User: An arginine sits on a strand at the chosen site of this target, an Arm DNA-binding domain-containing protein from Bacteroidales. What does an antibody Fv need to bind there?

Target: MAKCFENKQSVKNGKTPIMGRITINGTQAGFSCKKEVSLALWDVKTNRAKGKSEEARTLNQELDNIKAQITRHYQYICDHNSFVTAKKVYNRYVGFSEECHTLMNL

Starting Fv: VH: EVQLVESGGSVVQPGRALRLSCAASGITFKNYLMYWVRQAPGKGLEWLGVIDPKNGNAYYADSVKGRFTISRDNSKNTLYLQMNSLRIEDTAVYYCAKLADDDEIEDPALQVWGQGTTVTVSS VL: QSVLTQPRSVSGSPGQSVTISCTGTSSVIMEGFVVSWYQQHPGKAPKFMIYDDSKRPSGVPDRFSGSKSGNTASLIISGLQAEDEADYYCSSYDNNDARVFGGGTQLTVL

A model of the two together, with the target as the first chain:
Amino acid sequence: MAKCFENKQSVKNGKTPIMGRITINGTQAGFSCKKEVSLALWDVKTNRAKGKSEEARTLNQELDNIKAQITRHYQYICDHNSFVTAKKVYNRYVGFSEECHTLMNL
Amino acid sequence: EVQLVESGGSVVQPGRALRLSCAASGITFKNYLMYWVRQAPGKGLEWLGVIDPKNGNAYYADSVKGRFTISRDNSKNTLYLQMNSLRIEDTAVYYCAKLADDDEIEDPALQVWGQGTTVTVSS
Amino acid sequence: QSVLTQPRSVSGSPGQSVTISCTGTSSVIMEGFVVSWYQQHPGKAPKFMIYDDSKRPSGVPDRFSGSKSGNTASLIISGLQAEDEADYYCSSYDNNDARVFGGGTQLTVL
């Protein structure tokens, strides 16, 4: 399913991008969560921000929202009785997010 | 224990068809994703496709898409590979593999492999 | 042909350590995906050795370990034994939902 993790290879100013990974039916798709986090705040064992600060809670809530959206798109595609791949779910997630942004800009 | 046994490999001419079988035992077959993988003589491993356990839908490598069909019969614990329009380059050992179904495994890797069955396409 | 590049061969003496590398053709493949490793003795089917970059299935000796850094995954075999002489394949995914394998590495023990 969906997992978020830090990208240690792209650390800049003590911060690193957060990546996403979708695993479905023996397929995977990787993507940017378009978030970053300081390495000091990040717990690599849990793949979440540490502690009870507002920054940590807000980031973890944003990551949870991404995972929930991925799950909803997965479920939608399953209802069409086709082989569900990670890329299909990701493409729908990106397309839905772009569609929502367009409506919000009106 | 879990065993996968492939069969149906033979020598065939180009343009012909062949159906391979993979008999599973020691597992609840209907619960697992299954792969077909082949290995040409002296070459590496090539993934051919995956079939889901619930709907029987499959996803294929570009190299065989349109020519090969993966299917399964859960009542017989058997996976199939229908190969049409065979080419000389389809000569290989064909393996079936069971993917893991474990919540602690992020990538359901090729956990159990069969012994392989040999397909030779020659004139 | 493979998007995962492995050295053609490596060698080591009994008791030594060797590292087999697996390098993606782009960092997105390696960073966005996990890697698994398979051992194949001549005439035999591949055997599941490492999953999720670094984890060992039950029954695999702890002298086999895996890691990933940047665009390169590594299989490390310590305390080499004669039975480790085999072909080794890494596996991951490409950007089109296909499972891919490296070209394979032939390990020779002395």

Model: Every structure and binding verdict here is computed, not measured. HC and LC mark the antibody's heavy and light chains, numbered sequentially along each; unmarked residues are the target's. Each mutant is built on and compared with the template, the best design so far.

User: What does isoleucine in place of LC Gly32 do?

Model: This CDR-L1 glycine hydrogen-bonds to Arg21 through its backbone. The mutant outperforms in silico and becomes the template. Isoleucine keeps that bond and rests against Phe5, Met19 and Gly30, probably covering a hydrophobic patch that glycine cannot reach.

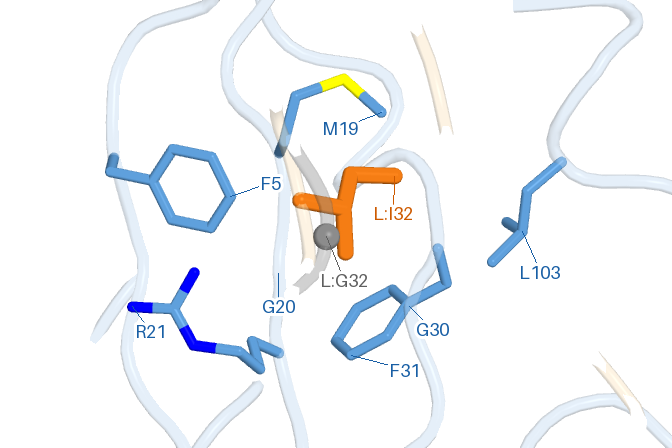
Isoleucine (orange) in place of LC Gly32 (gray), with the target's Phe5, Met19, Arg21 and Gly30 (blue). Here and below, any dashes link polar atoms that lie close in one sampled model; some don't hold up in repeat predictions, and the text doesn't count them.

User: And arginine in place of LC Met30, with proline in place of LC Ala98?

Model: Neither original steadily touches the target. The pair comes out behind in the prediction. Proline meets Thr27, but LC Asp97 loses its Thr27 contact and Thr85 hydrogen bond, suggesting that CDR-L3 shifts.

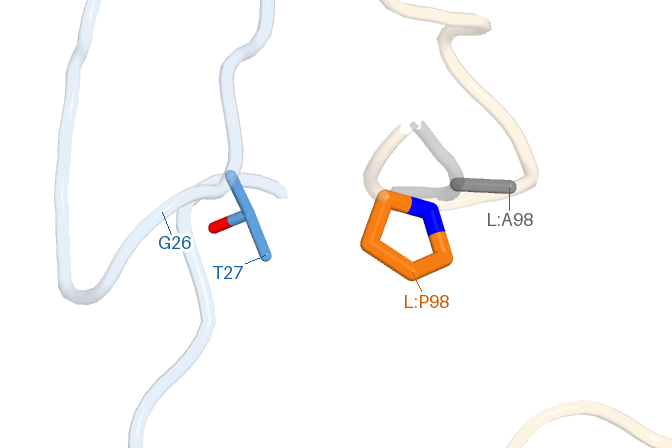
Proline in place of LC Ala98, with Gly26 and Thr27.

User: What about glycine in place of HC Tyr59, leucine in place of LC Tyr93, and lysine in place of both LC Ser27 and LC Asn95?

Model: HC Tyr59 covers Phe83 and Thr85, LC Tyr93 spans Gly26 to Gln28, the serine grazes Gln9, and the asparagine meets Leu103. Predicted binding weakens. No reliable pose emerges to explain why.

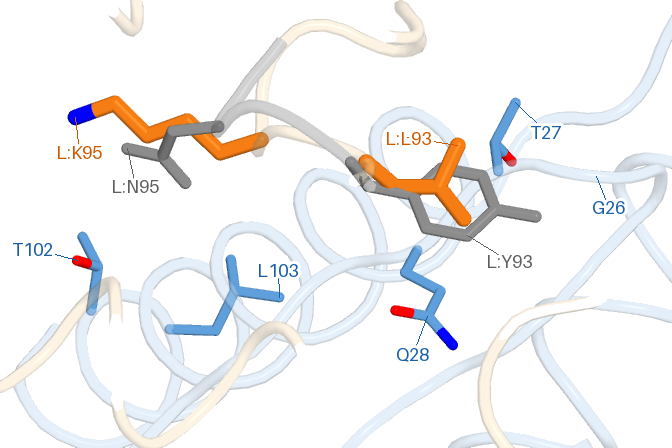
Leucine in place of LC Tyr93 and lysine in place of LC Asn95, with Gln28 and Leu103.

User: Valine in place of HC Leu33, and glycine in place of HC Ala58?

Model: Leucine lies against Asn25, while alanine brushes Phe83. This mutant underperforms in silico, with a placement too uncertain to interpret.

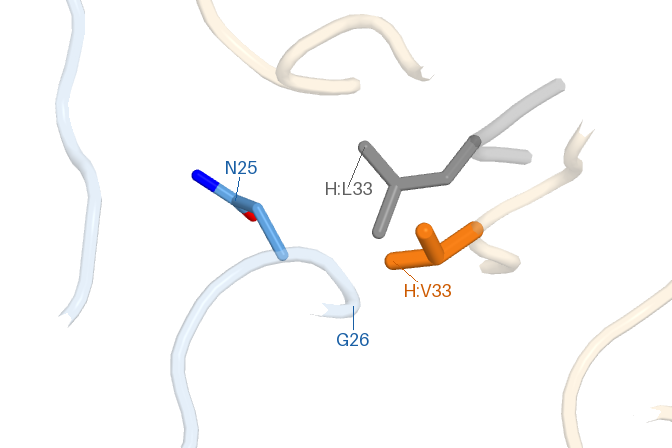
Valine in place of HC Leu33, with Asn25 and Gly26.

User: Asparagine in place of LC Tyr93, plus proline in place of LC Asp97?

Model: In CDR-L3, tyrosine spans Gly26 to Gln28, and aspartate touches Thr27 and hydrogen-bonds to Thr85 and the Lys87 backbone. The mutant is predicted to bind more tightly, so both swaps stay. Asparagine hydrogen-bonds to Gln28, HC Pro108 reaches that residue too, and LC Phe33 meets Arg21. These gains may outweigh proline's lack of steady contact.

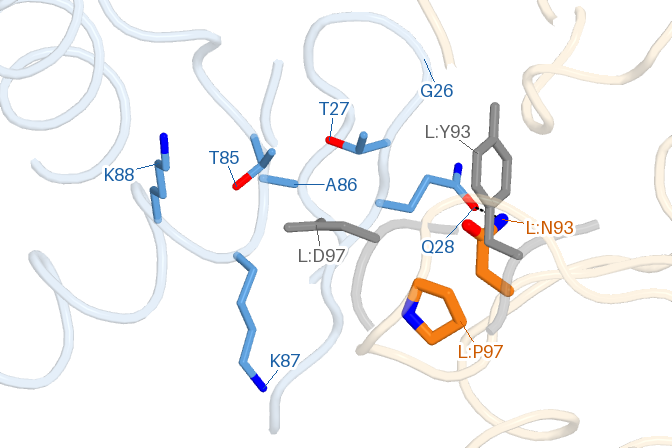
Asparagine in place of LC Tyr93 and proline in place of LC Asp97, with Gln28, Thr85 and Lys87.

User: How does proline in place of HC Ile105 fare?

Model: That CDR-H3 isoleucine has no lasting target contact. The swap falls behind in the prediction. Proline has none either, but LC Asn95 loses a hydrogen bond to Gly30, so the effect may be indirect.

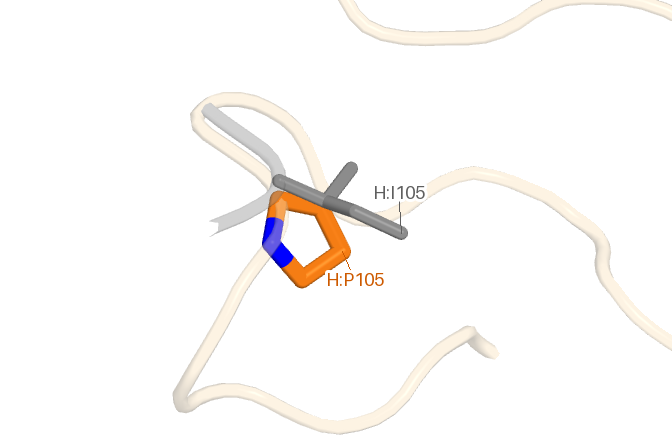
Proline in place of HC Ile105, with no target residue nearby.

User: Take alanine in place of HC Val50, glutamine in place of HC Tyr59, glycine in place of HC Leu99 and aspartate in place of HC Glu106.

Model: Valine and tyrosine contact Phe83, leucine grazes Gly26, and glutamate forms salt bridges with Lys3 and Arg21. Predicted binding is far weaker. Aspartate still touches Lys3 but loses the bridges, plausibly because it is shorter. The other swaps may share the blame.

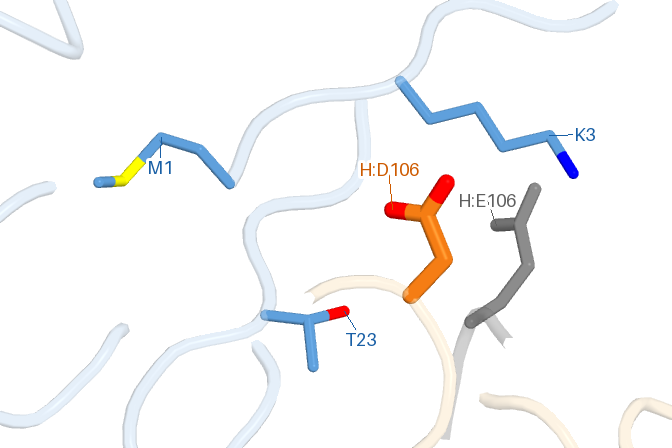
Aspartate in place of HC Glu106, near Lys3 and Thr23, with the old binder overlaid on the new pose.

User: What of asparagine in place of HC Leu33, tyrosine in place of LC Val34, serine in place of LC Asn95 and valine in place of LC Pro97?

Model: HC Leu33 touches Asn25, LC Asn95 hydrogen-bonds to Gly30 and Lys87, and the others lack steady contacts. This set comes out ahead in the prediction and is carried forward. The new asparagine hydrogen-bonds to Asn25 and tyrosine leans on Arg21, while serine only skims Lys87. Either the polar pairing or the ring beside arginine could help, but neither is isolated.

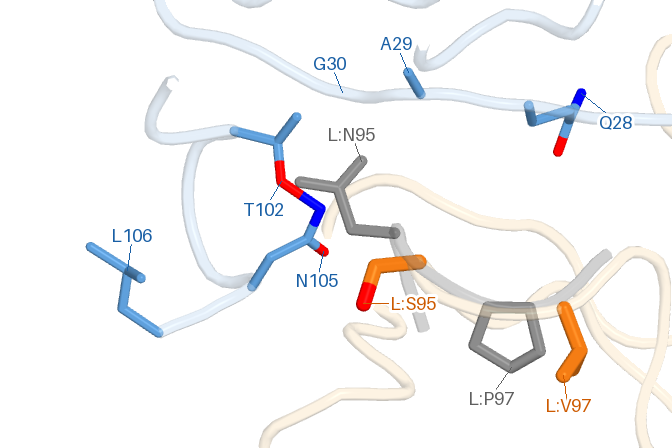
Serine in place of LC Asn95 and valine in place of LC Pro97, with Gln28, Ala29 and Gly30.

User: Phenylalanine in place of HC Leu99?

Model: Leucine only just reaches Gly26. The mutant is predicted to bind more weakly. The ring presses on Gly26 and HC Asn33 loses its bond to Asn25, perhaps through crowding.

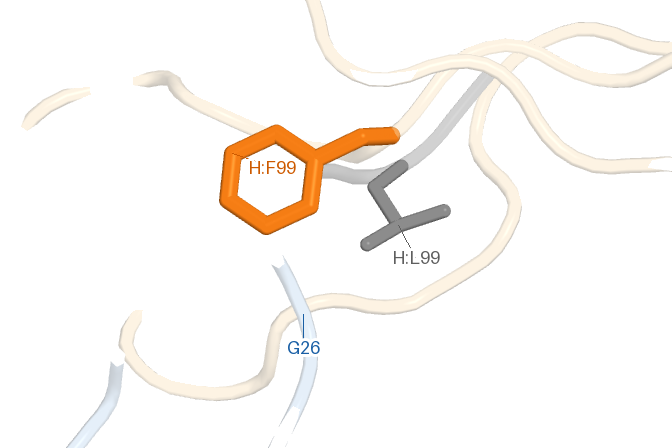
Phenylalanine in place of HC Leu99, with Gly26.

User: Consider proline in place of HC Glu106, isoleucine in place of LC Tyr34, lysine in place of LC Asn93 and asparagine in place of LC Ser95.

Model: Glutamate pairs with Lys3 and Arg21, tyrosine touches Arg21, asparagine bonds to Gln28, and serine skims Lys87. The mutant underperforms badly in silico. The antibody moves to Glu54, Arg57 and Gln61, possibly because its original anchors are gone.

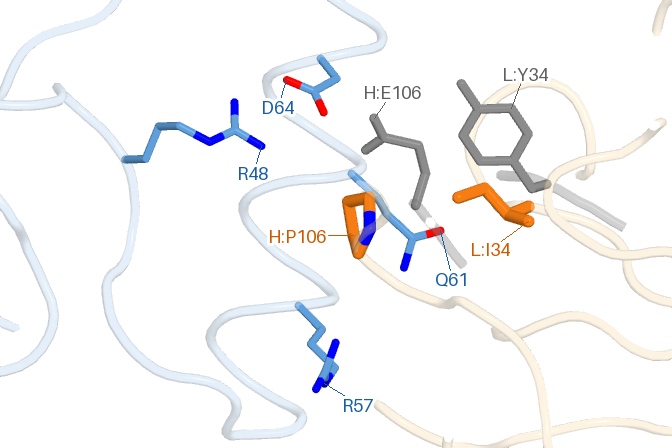
Proline in place of HC Glu106 and isoleucine in place of LC Tyr34, near Arg57 and Gln61, with the old binder overlaid on the new pose.

User: And valine in place of HC Asn33, isoleucine in place of HC Pro108, glycine in place of LC Ile32 and phenylalanine in place of LC Asn93?

Model: HC Asn33 bonds to Asn25 and LC Asn93 to Gln28; proline touches Thr23, Gly26 and Gln28; isoleucine covers Phe5 and Met19. The prediction puts this far behind. No dependable pose results, so uncovering the hydrophobic patch is only a possible cause.

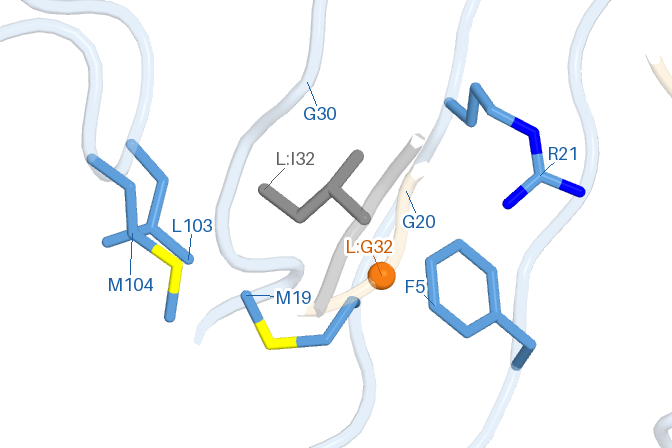
Glycine in place of LC Ile32, overlaid on the earlier pose, with Phe5, Met19 and Arg21.

User: Threonine in place of HC Ala58, with proline in place of LC Ala98?

Model: The first alanine brushes Phe83, the second Gly26 and Thr27. Modelled binding is much weaker. Proline settles against Gly26 and Thr27 and backbone hydrogen bonds appear elsewhere, but LC Ile32 leaves Phe5 and Met19 and HC Tyr59 leaves Thr85, probably the costlier changes.

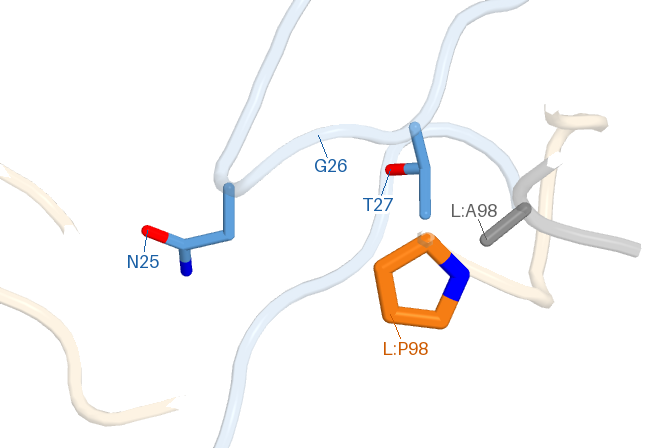
Proline in place of LC Ala98, with Asn25, Gly26 and Thr27.

User: Valine in place of HC Pro108, with proline in place of LC Ala98?

Model: HC Pro108 contacts Thr23, Gly26 and Gln28, and the alanine brushes Gly26 and Thr27. This pair outperforms in silico and joins the template. Valine retains Gly26 and Gln28, and proline meets Thr27. HC Asp52 gains a hydrogen bond to Asn25 and HC Glu106 to Gln28, though others disappear. Since the same proline appears in losing mutants, valine or the combination probably accounts for the gain.

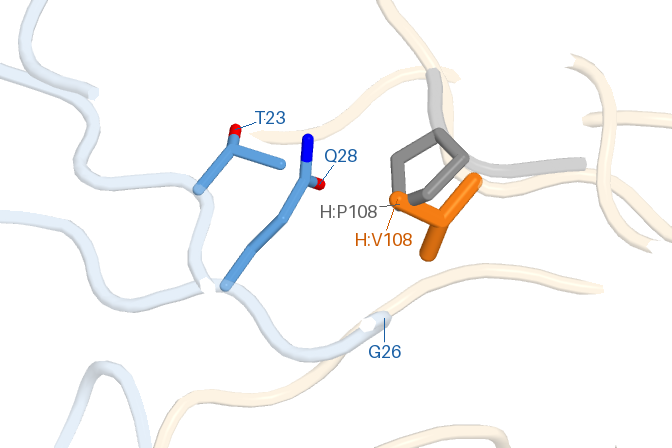
Valine in place of HC Pro108, with Thr23, Gly26 and Gln28.

User: How about threonine in place of HC Tyr35 and phenylalanine in place of HC Asp52?

Model: Tyrosine hydrogen-bonds to the Gly26 backbone, and aspartate to Asn25 while touching Phe83. The mutant comes out behind in the prediction. Threonine loses contact, and phenylalanine spreads across Asn25, Thr27, Phe83 and Thr85, apparently displacing its CDR-H2 neighbours.

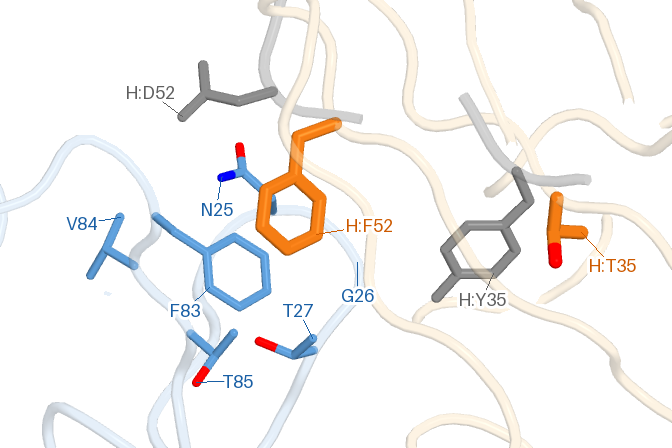
Threonine in place of HC Tyr35 and phenylalanine in place of HC Asp52, with Asn25, Gly26 and Phe83.

User: Tyrosine in place of LC Glu31, and serine in place of LC Asn93?

Model: Glutamate grazes Phe5, Asn7, Gln9 and Ser10, and asparagine touches Gln28. The prediction is about level, so the template stands. Tyrosine contacts Asn7 and Met19 and serine bonds to Gln28, perhaps offset by LC Phe33 leaving Arg21.

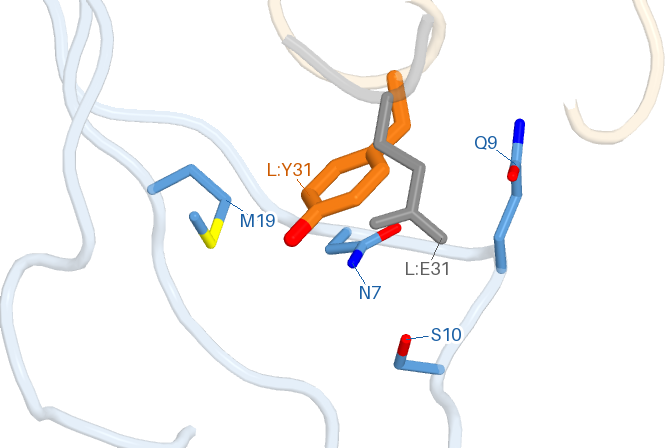
Tyrosine in place of LC Glu31, with Asn7 and Met19.

User: What follows from leucine in place of both HC Asn33 and HC Val108, threonine in place of HC Tyr59, and methionine in place of LC Ser95?

Model: Asparagine touches Asn25, valine Gly26 and Gln28, and tyrosine Phe83 and Thr85; serine skims Lys87. This mutant is predicted to bind far more weakly. The leucines and methionine touch more of the target, but HC Val50 and HC Asp52 lose Phe83, and HC Asn57 loses its packing against Ser82. Added bulk may lever CDR-H2 away.

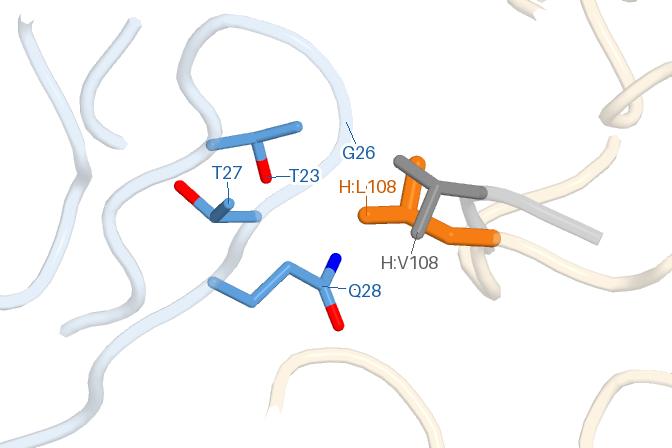
Leucine in place of HC Val108, with Thr23, Gly26, Thr27 and Gln28.

User: Methionine in place of HC Asn33, and tyrosine in place of HC Leu99?

Model: Asparagine rests on Asn25 and leucine grazes Gly26. The pair underperforms heavily in silico. Methionine keeps Asn25, tyrosine brushes Thr23, and HC Asp52 no longer lies against Asn25. These modest changes do not explain so large a drop.

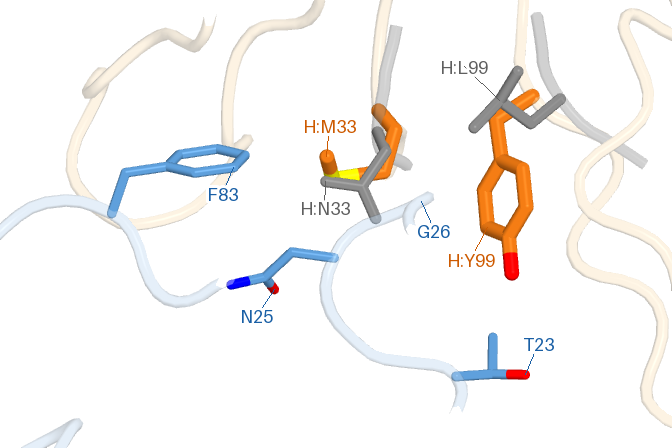
Methionine in place of HC Asn33 and tyrosine in place of HC Leu99, with Thr23, Asn25 and Gly26.

User: Which design leads overall?

Model: The template carrying HC Asn33, HC Val108, LC Ile32, LC Tyr34, LC Asn93, LC Ser95, LC Val97 and LC Pro98. It comes out far ahead of the start in the prediction, with moderate confidence in its interface.

Final Fv: VH: EVQLVESGGSVVQPGRALRLSCAASGITFKNYNMYWVRQAPGKGLEWLGVIDPKNGNAYYADSVKGRFTISRDNSKNTLYLQMNSLRIEDTAVYYCAKLADDDEIEDVALQVWGQGTTVTVSS VL: QSVLTQPRSVSGSPGQSVTISCTGTSSVIMEIFYVSWYQQHPGKAPKFMIYDDSKRPSGVPDRFSGSKSGNTASLIISGLQAEDEADYYCSSNDSNVPRVFGGGTQLTVL

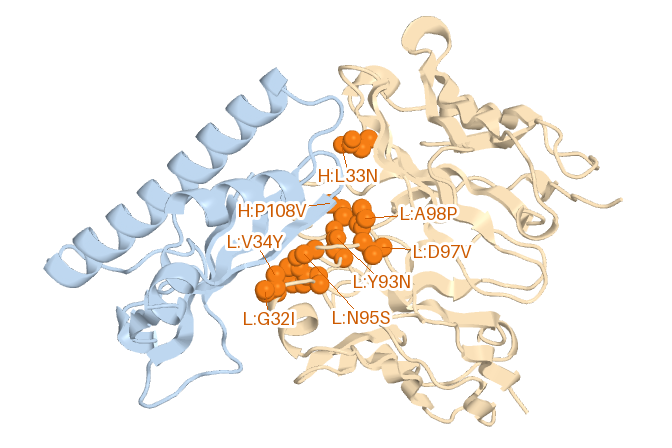
The final complex, with the target pale blue, the binder pale orange and side chains that differ from the start as orange spheres.

User: So what does this target want?

Model: The predictions favor a hydrophobic side chain at LC position 32 over Phe5 and Met19, the only gain traced to a single swap. Combined swaps suggest keeping the long acidic HC Glu106 for Lys3 and Arg21, with aromatic LC Phe33 and LC Tyr34 beside that arginine. A small polar residue at LC position 93 appears to suit Gln28.

Around Asn25 and Gly26, the favored design offers polar HC Asn33, HC Tyr35 and HC Asp52, plus compact HC Val108, while HC Val50 and HC Tyr59 lie against Phe83. The predictions discourage aromatic rings at HC position 99, losing the salt bridges, and adding contacts at the expense of those with Phe5, Met19 or Phe83.